Q: The target is the reverse transcriptase zinc-binding domain-containing protein from Cuscuta epithymum, possibly just one domain of it: MDRACTFCYTHIETVAHLFFQCPNTGKIWNEICLWLGVKQHITTLAAAVKCFKKFYAGARIKSKAVRIAMCCTVHTIWKARNKLVFEKKATPSNEIFLQIKLLTYKVLYSLYPPDFITF

The starting binder is a nanobody, numbered sequentially along its chain: EVQLVESGGGVVQPGGSLRLSCVASRINFDLSIMAWYRQTPGNQRDWLATIDNDGSTKYADSVKGRFTVSRDNAKNTVYLQMNSLRPEDTALYYCRDLLNNYWGQGTLVTVSS

In silico complex, binder last:
């Protein structure tokens, strides 16, 4: 059975809606792109994968950071969705953004000294 | 806006110890990664230590074993305990909020006889 989006209740929960197109999560994704200097318009998972393959595939630190941040974004939104569904506890969108940045930097600092991490 | 205030710098003899403090305001400190750097005249700031929100730490090789970074989330404060100080540790010491890229004004440490 199709389930309504837990964040907005106005659309069916799909991958495209939940992670990119919902007003609540689309704002977060846009803030991530602004933070990382990603100028491409990303509204679906396919568009995100195509963008990263075309522009961010290499071994440069920024390219790795963009790919890591995408994974962290999907992961953190999913965790926030599950917390709301199963624990009835909402996570504010500004806190979700901070959690994504935090997790992205934790992964990057496991690989590189802080001085190497610039965007 | 984020504000970081370092304190605890001063003059100390070689082999001595100092504890630096950095009080942060207007940030979500529980979701922060804090770091210490130092700078000598004419040089770039050198990374010394990082502490993430869950207390995990990393150190530059030059200070490992002598310096300990810690945090007290209830006081929005990060600390740098500096032991076995050497003249080459003389520098201006900075606290940094890595996620928001804010720096404190620095606190001067001088190690001399």
């Amino acid at each position: 059975m199709d389930r309504a989006c837990t964040f907005c209740y106005t659309h069916i929960e799909t991958v495209a809606h939940l992670f990119f197109q919902c007003p609540n999560t689309g704002k977060i994704w846009n803030e991530i792109c602004l933070w990382l200097g990603v100028k491409q318009h990303i509204t679906t998972l396919a568009a995100a994968v195509k963008c990263f393959k075309k522009f961010y595939a290499g071994a440069r630190i920024k390219s790795k950071a963009v790919r890591i941040a995408m994974c962290c974004t999907v992961h953190t939104i999913w965790k926030a969705r599950n917390k709301l569904v199963f624990e009835k506890k909402a996570t504010p969108s500004n806190e979700i953004f901070l959690q994504i940045k935090l997790l992205t930097y934790k992964v990057l600092y496991s690989l590189y000294p802080p001085d190497f991490i610039t965007f | 806006e984020v504000q970081l205030v370092e304190s605890g710098g001063g003059v100390v003899q070689p082999g001595g110890s100092l504890r630096l403090s950095c009080v942060a305001s207007r940030i979500n400190f529980d979701l922060s990664i804090m770091a210490w750097y130092r700078q000598t005249p004419g040089n770039q700031r050198d990374w010394l230590a990082t502490i993430d929100n869950d207390g995990s730490t990393k150190y530059a090789d030059s200070v490992k074993g002598r310096f300990t970074v810690s945090r007290d989330n209830a006081k929005n404060t990060v600390y740098l305990q500096m032991n076995s100080l050497r003249p080459e540790d003389t520098a201006l010491y900075y606290c940094r909020d890595l996620l928001n890229n804010y720096w404190g004004q620095g606190t001067l440490v001088t190690v001399s006889s």

A: All structures and binding outcomes here come from computation rather than measurement.

Q: The first candidate is K58Y in CDR2, where the lysine only grazes target Y109 and S110. Does it strengthen binding?

A: Yes, predicted binding strengthens, and this becomes the baseline. The tyrosine rests against target Y109 and P114, whose rings probably suit an aromatic neighbour better than a flexible, charged one. The gain comes despite binder L31 losing target L102 and binder L98 losing target Y109.

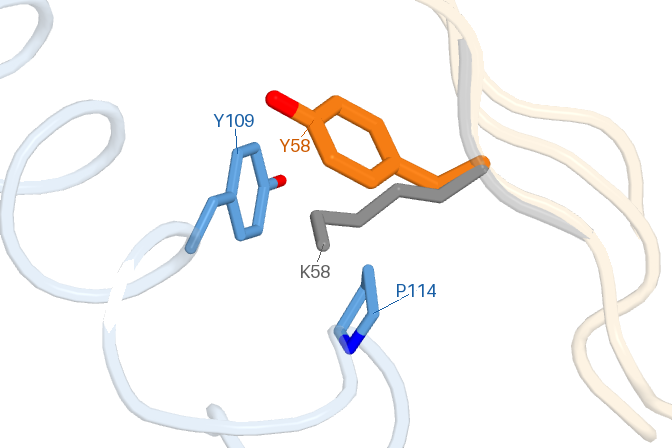
K58Y beside target Y109 and P114, with the old binder overlaid on the new pose, the old side chain gray, the new one orange and target residues blue. Here and below, any dashes link polar atoms that lie close in one sampled model; the description keeps to bonds found in a majority of the models.

Q: Take I33L, N53M and Y58H together. In CDR1, I33 touches target L102, Y105 and Y109. In CDR2, N53 touches target L102 and hydrogen-bonds to K106, while Y58 meets Y109 and P114. Is affinity better than the baseline's?

A: No, predicted affinity is far poorer, and the binder finds no reliable placement. Methionine cannot reproduce the asparagine's hydrogen bond, and histidine offers a smaller ring, but this candidate cannot separate the three effects.

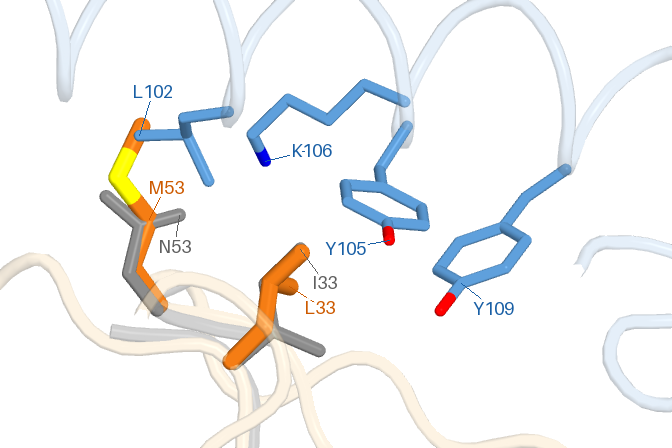
I33L and N53M overlaid on the earlier pose, near target L102, Y105, K106 and Y109.

Q: True or false: N53M alone, replacing the contact with target L102 and the hydrogen bond to K106, would cost binding.

A: True, much of the predicted binding is lost, again without a dependable pose. This mutation could account for the previous result by itself. The short polar amide probably helps anchor CDR2 to the target lysine.

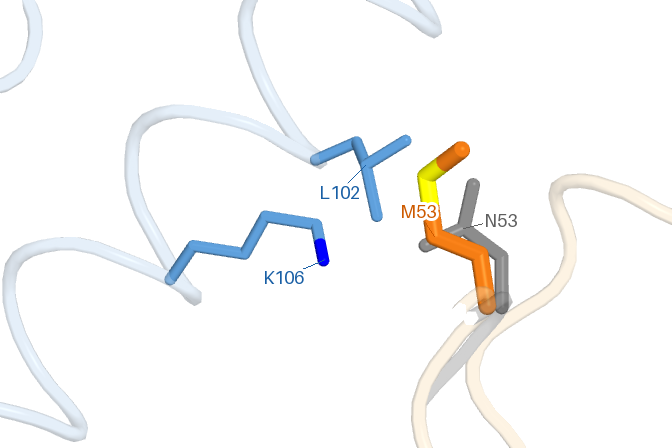
N53M overlaid on the earlier pose, near target L102 and K106.

Q: Now combine L31Q, I33L and N53M. L31, in CDR1, lies against target E95 and Q99; I33 meets L102, Y105 and Y109; N53 meets L102 and K106. Does the binder stick better?

A: No, predicted binding is far worse, and the pose is uncertain. Since N53M is so damaging alone, this says little about the other two.

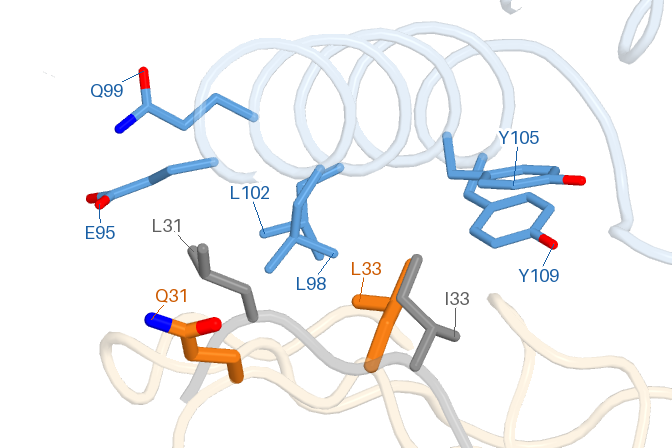
I33L and L31Q with target E95, L98, Q99, L102, Y105 and Y109.

Q: Should L31Q on its own, replacing the leucine beside target E95 and Q99, be avoided?

A: Not necessarily; it is predicted to be neutral, and the baseline stays. The glutamine touches target L102 instead. Binder I33 gains target K106 and framework Y37 hydrogen-bonds to target D115, while binder W47, T50 and Y58 lose target D115, Y109 and P114, respectively. These shifts may cancel out.

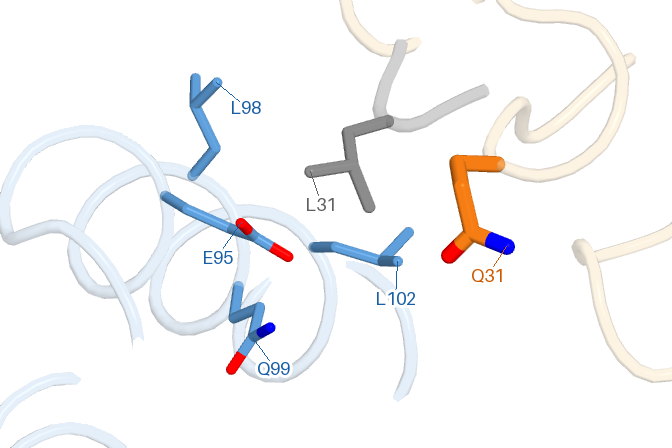
L31Q with target E95, L98, Q99 and L102.

Q: Suppose the baseline acquires T50I in CDR2, where threonine sits against target Y109. Which way does binding move?

A: Probably nowhere; the prediction stays flat, so T50 remains. Isoleucine keeps target Y109 and also reaches P114. Both side chains branch near the backbone and seem to fit, but the added nonpolar contact brings no clear benefit.

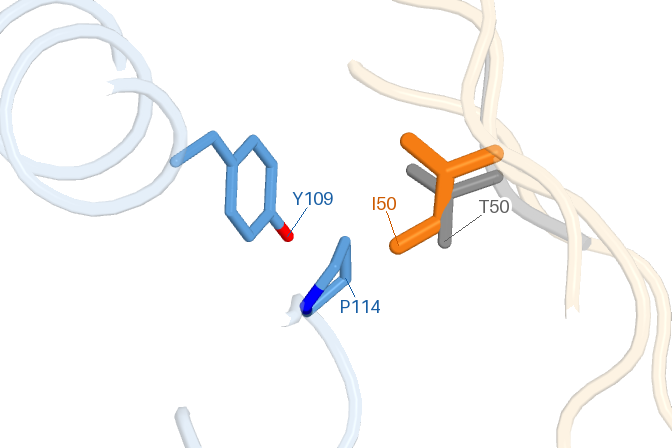
T50I with target Y109 and P114.

Q: In CDR3, N100 just brushes target L98 and K101. Does N100Y strengthen binding?

A: No, predicted binding stays about the same, and the baseline is unchanged. The tyrosine leans on target L98, perhaps too near the edge of the interface to add much.

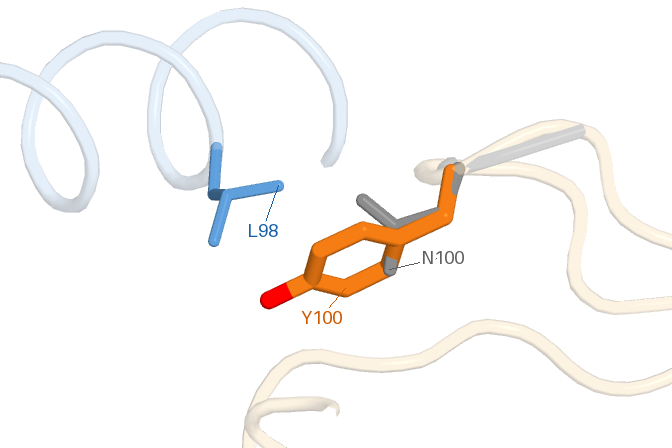
N100Y beside target L98.

Q: N53F puts a ring where asparagine touches target L102 and hydrogen-bonds to K106. Does it give better affinity?

A: No, computed affinity is much poorer, with no trustworthy pose. Like methionine, phenylalanine is larger and nonpolar, so the missing hydrogen bond, crowding or both may be responsible.

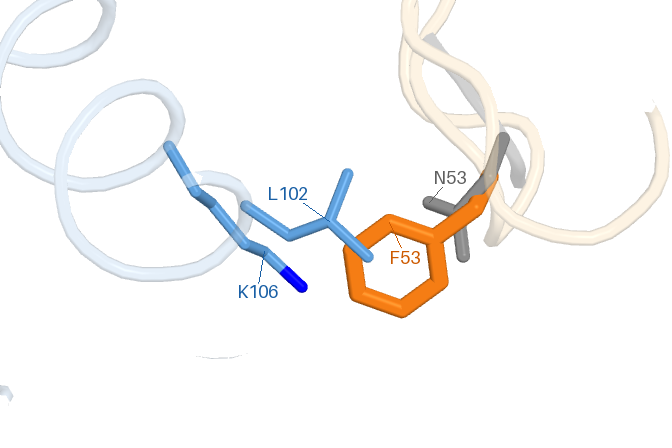
N53F with target L102 and K106.

Q: True or false: I33L alone, changing the residue against target L102, Y105 and Y109, would cost binding.

A: False; it gains predicted binding and becomes the baseline. Leucine touches the same three residues, and binder L98 even loses target Y105, so the contacts do not explain the gain. Branching farther from the backbone may simply fit this hydrophobic helix face better.

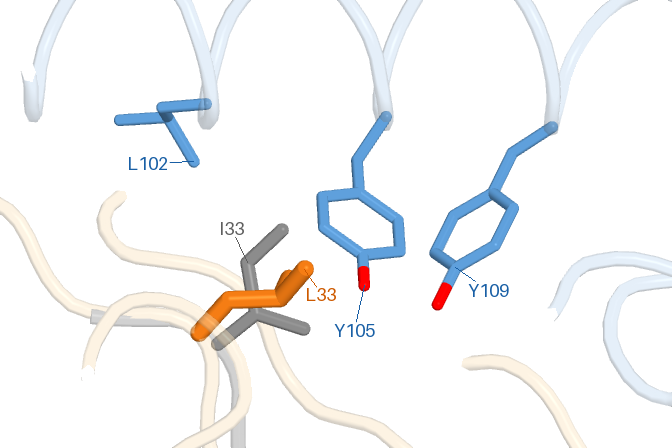
I33L with target L102, Y105 and Y109.

Q: With L33 in place, N53 still touches target L102 and hydrogen-bonds to K106. Does N53M now make the binder stick better?

A: No, modelled binding is far worse, and no convincing pose emerges. The better residue at binder position 33 apparently cannot compensate for losing the asparagine.

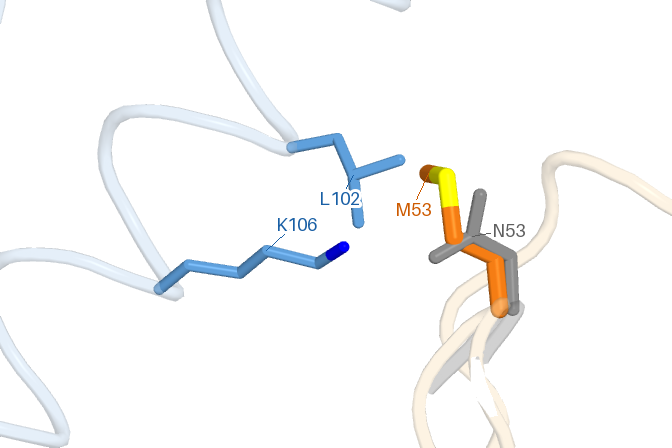
N53M overlaid on the earlier pose, beside target L102 and K106.

Q: Consider N28D, S32F and L99N. In CDR1, N28 skims target E95 and S32 skims L102. In CDR3, L99 touches target L98, K101, L102 and Y105, with a backbone hydrogen bond to K101. Should this combination be avoided?

A: Yes, predicted binding drops sharply, leaving no credible pose. L99N puts a polar group into a largely hydrophobic patch, N28D brings negative charge near target E95, and S32F adds bulk. Any of them could contribute.

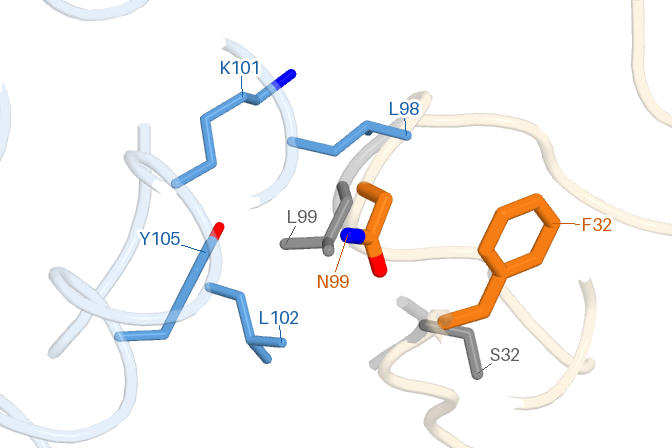
L99N and S32F overlaid on the earlier pose, near target L98, K101, L102 and Y105.

Q: Suppose the baseline acquires L33F, L99V and N100Y. L33 touches target L102, Y105 and Y109; L99 touches target L98, K101, L102 and Y105, with its backbone bond to K101; N100 grazes target L98 and K101. Which way does binding move?

A: Upward, in the prediction, and all three enter the baseline. F33 keeps the leucine's partners and adds target K106. V99 gives up target Y105 but retains the rest, including the backbone bond, and Y100 rests on target L98.

Elsewhere, binder L98 gains target Y105 and Y109, and binder T50 hydrogen-bonds to Y109. Binder L31 leaves target E95 and Q99, and binder D52 stops packing against K106. A larger residue at 33 and a smaller one at 99 may let the loops settle better, but no single mutation can be credited.

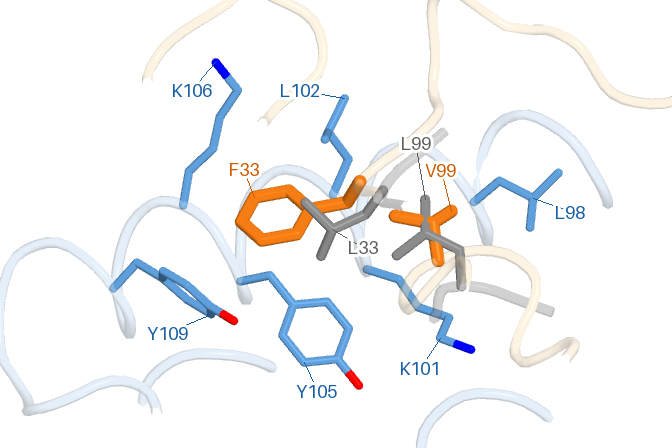
L99V and L33F with target L98, K101, L102, Y105, K106 and Y109.

Q: On this baseline, N53 again touches target L102 and hydrogen-bonds to K106. Does N53F strengthen binding here?

A: No, predicted binding gets weaker, though less drastically than before. The ring touches target L102 and K106 without the hydrogen bond, and the pose shifts. Binder Y37 gains target D115 and binder W47 moves from D115 to P113, while binder T50 loses its bond to Y109 and binder L31 loses target L98. Nonpolar contact seems a poor substitute for the amide.

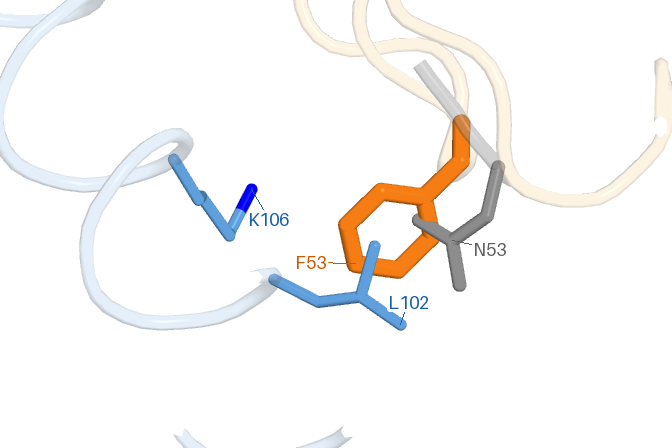
N53F beside target L102 and K106.

Q: The binder's own L98, in CDR3, lies against target Y105 and Y109. Does L98V give better affinity?

A: No, predicted affinity is far poorer. Valine reaches only target Y105. The hydrogen bond from binder T50 to Y109 also disappears, binder V99 stops packing against target K101, and binder L31 loses target L98. Leucine's length probably lets it span both tyrosines and steady its neighbours.

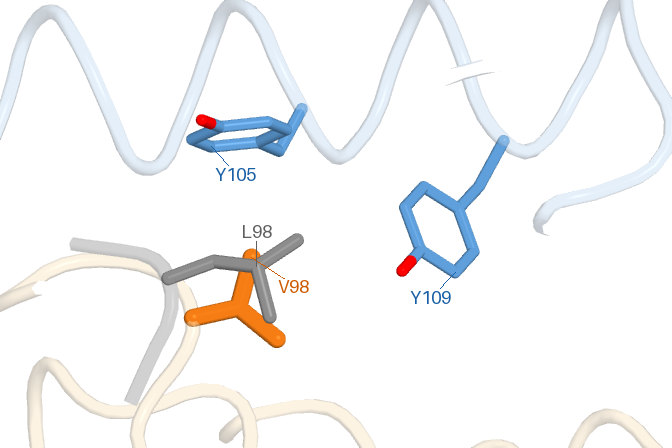
Binder mutation L98V with target Y105 and Y109.

Q: Take N28D, L31F and Y100A. N28 grazes target E95, L31 touches target L98 and L102, and Y100 touches target L98. True or false: these would cost binding.

A: True, the predicted loss is large, and the pose shifts. Neither D28 nor A100 keeps a stable hold on the target, and F31 lies against target E95 and Q99 instead. Reduced cover over target L98 or repulsion from E95 could matter, but the causes are not isolated.

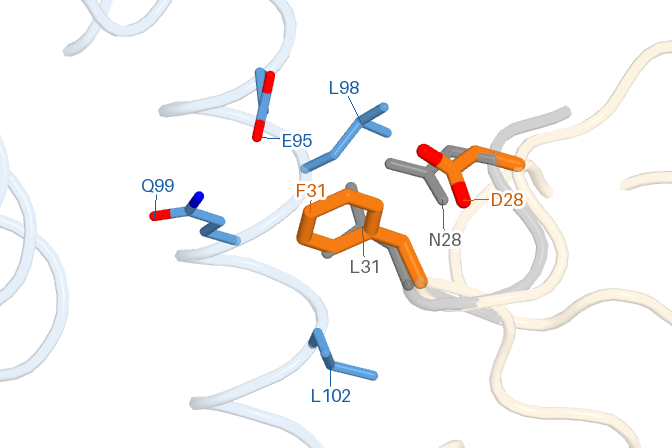
L31F and N28D with target E95, L98, Q99 and L102.

Q: F33 touches target L102, Y105, K106 and Y109. Does F33M make the binder stick better?

A: No, predicted binding stays roughly where it was, so F33 remains. Methionine keeps all those partners except K106, and binder R96 gains a hydrogen bond to the backbone of target F119. Hydrophobic filling seems to matter more here than an aromatic ring.

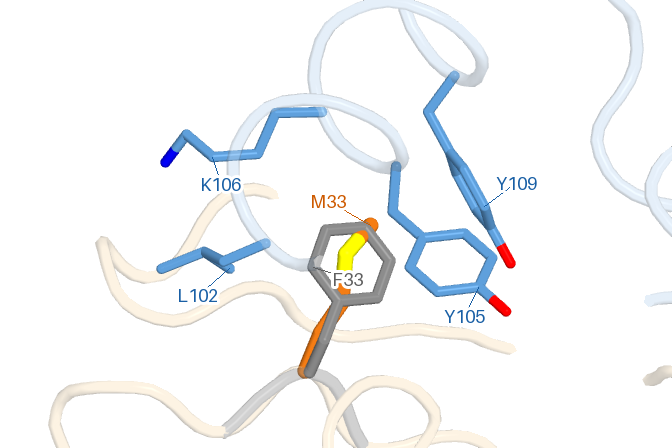
F33M with target L102, Y105, K106 and Y109.

Q: Which design is best overall?

A: The one carrying I33F, K58Y, L99V and N100Y. It has a confidently modelled interface and far better predicted binding than the start: EVQLVESGGGVVQPGGSLRLSCVASRINFDLSFMAWYRQTPGNQRDWLATIDNDGSTYYADSVKGRFTVSRDNAKNTVYLQMNSLRPEDTALYYCRDLVYNYWGQGTLVTVSS

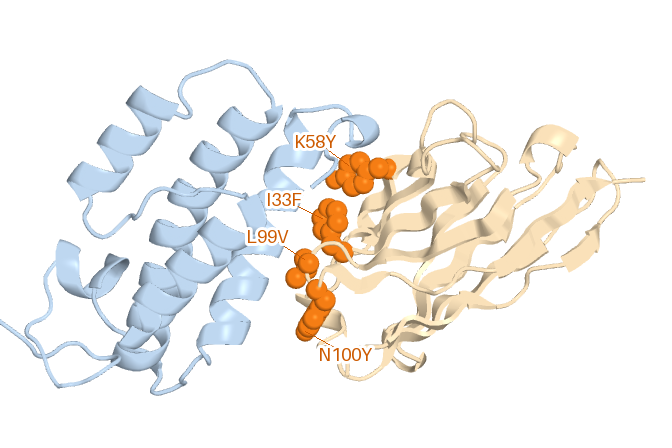
The whole final complex, with the target pale blue, the binder pale orange and side chains that differ from the start as orange spheres.

Q: What does this target want from a binder?

A: The predictions favor hydrophobic cover along the helix bearing target L98, L102, Y105 and Y109. Binder position 33 suits leucine, phenylalanine or methionine, and binder position 98 needs leucine's reach across the tyrosines. Binder V99 combines nonpolar contact with a backbone hydrogen bond to target K101. Binder Y58 covers target Y109 and P114, beside framework W47 on P114 and D115.

They also favor polar partners for target K106: a hydrogen bond from binder N53, with salt bridges from binder D52 and D54, although those aspartates are never varied. Binder positions 31, 50 and 100 each tolerate a substitution with little predicted effect.

The clearest things to avoid are a large nonpolar replacement for binder N53 and shortening binder L98 to valine. N28D, S32F, L99N, L31F, Y58H and Y100A appear only in combinations predicted to bind far worse, so each is suspect without being individually to blame.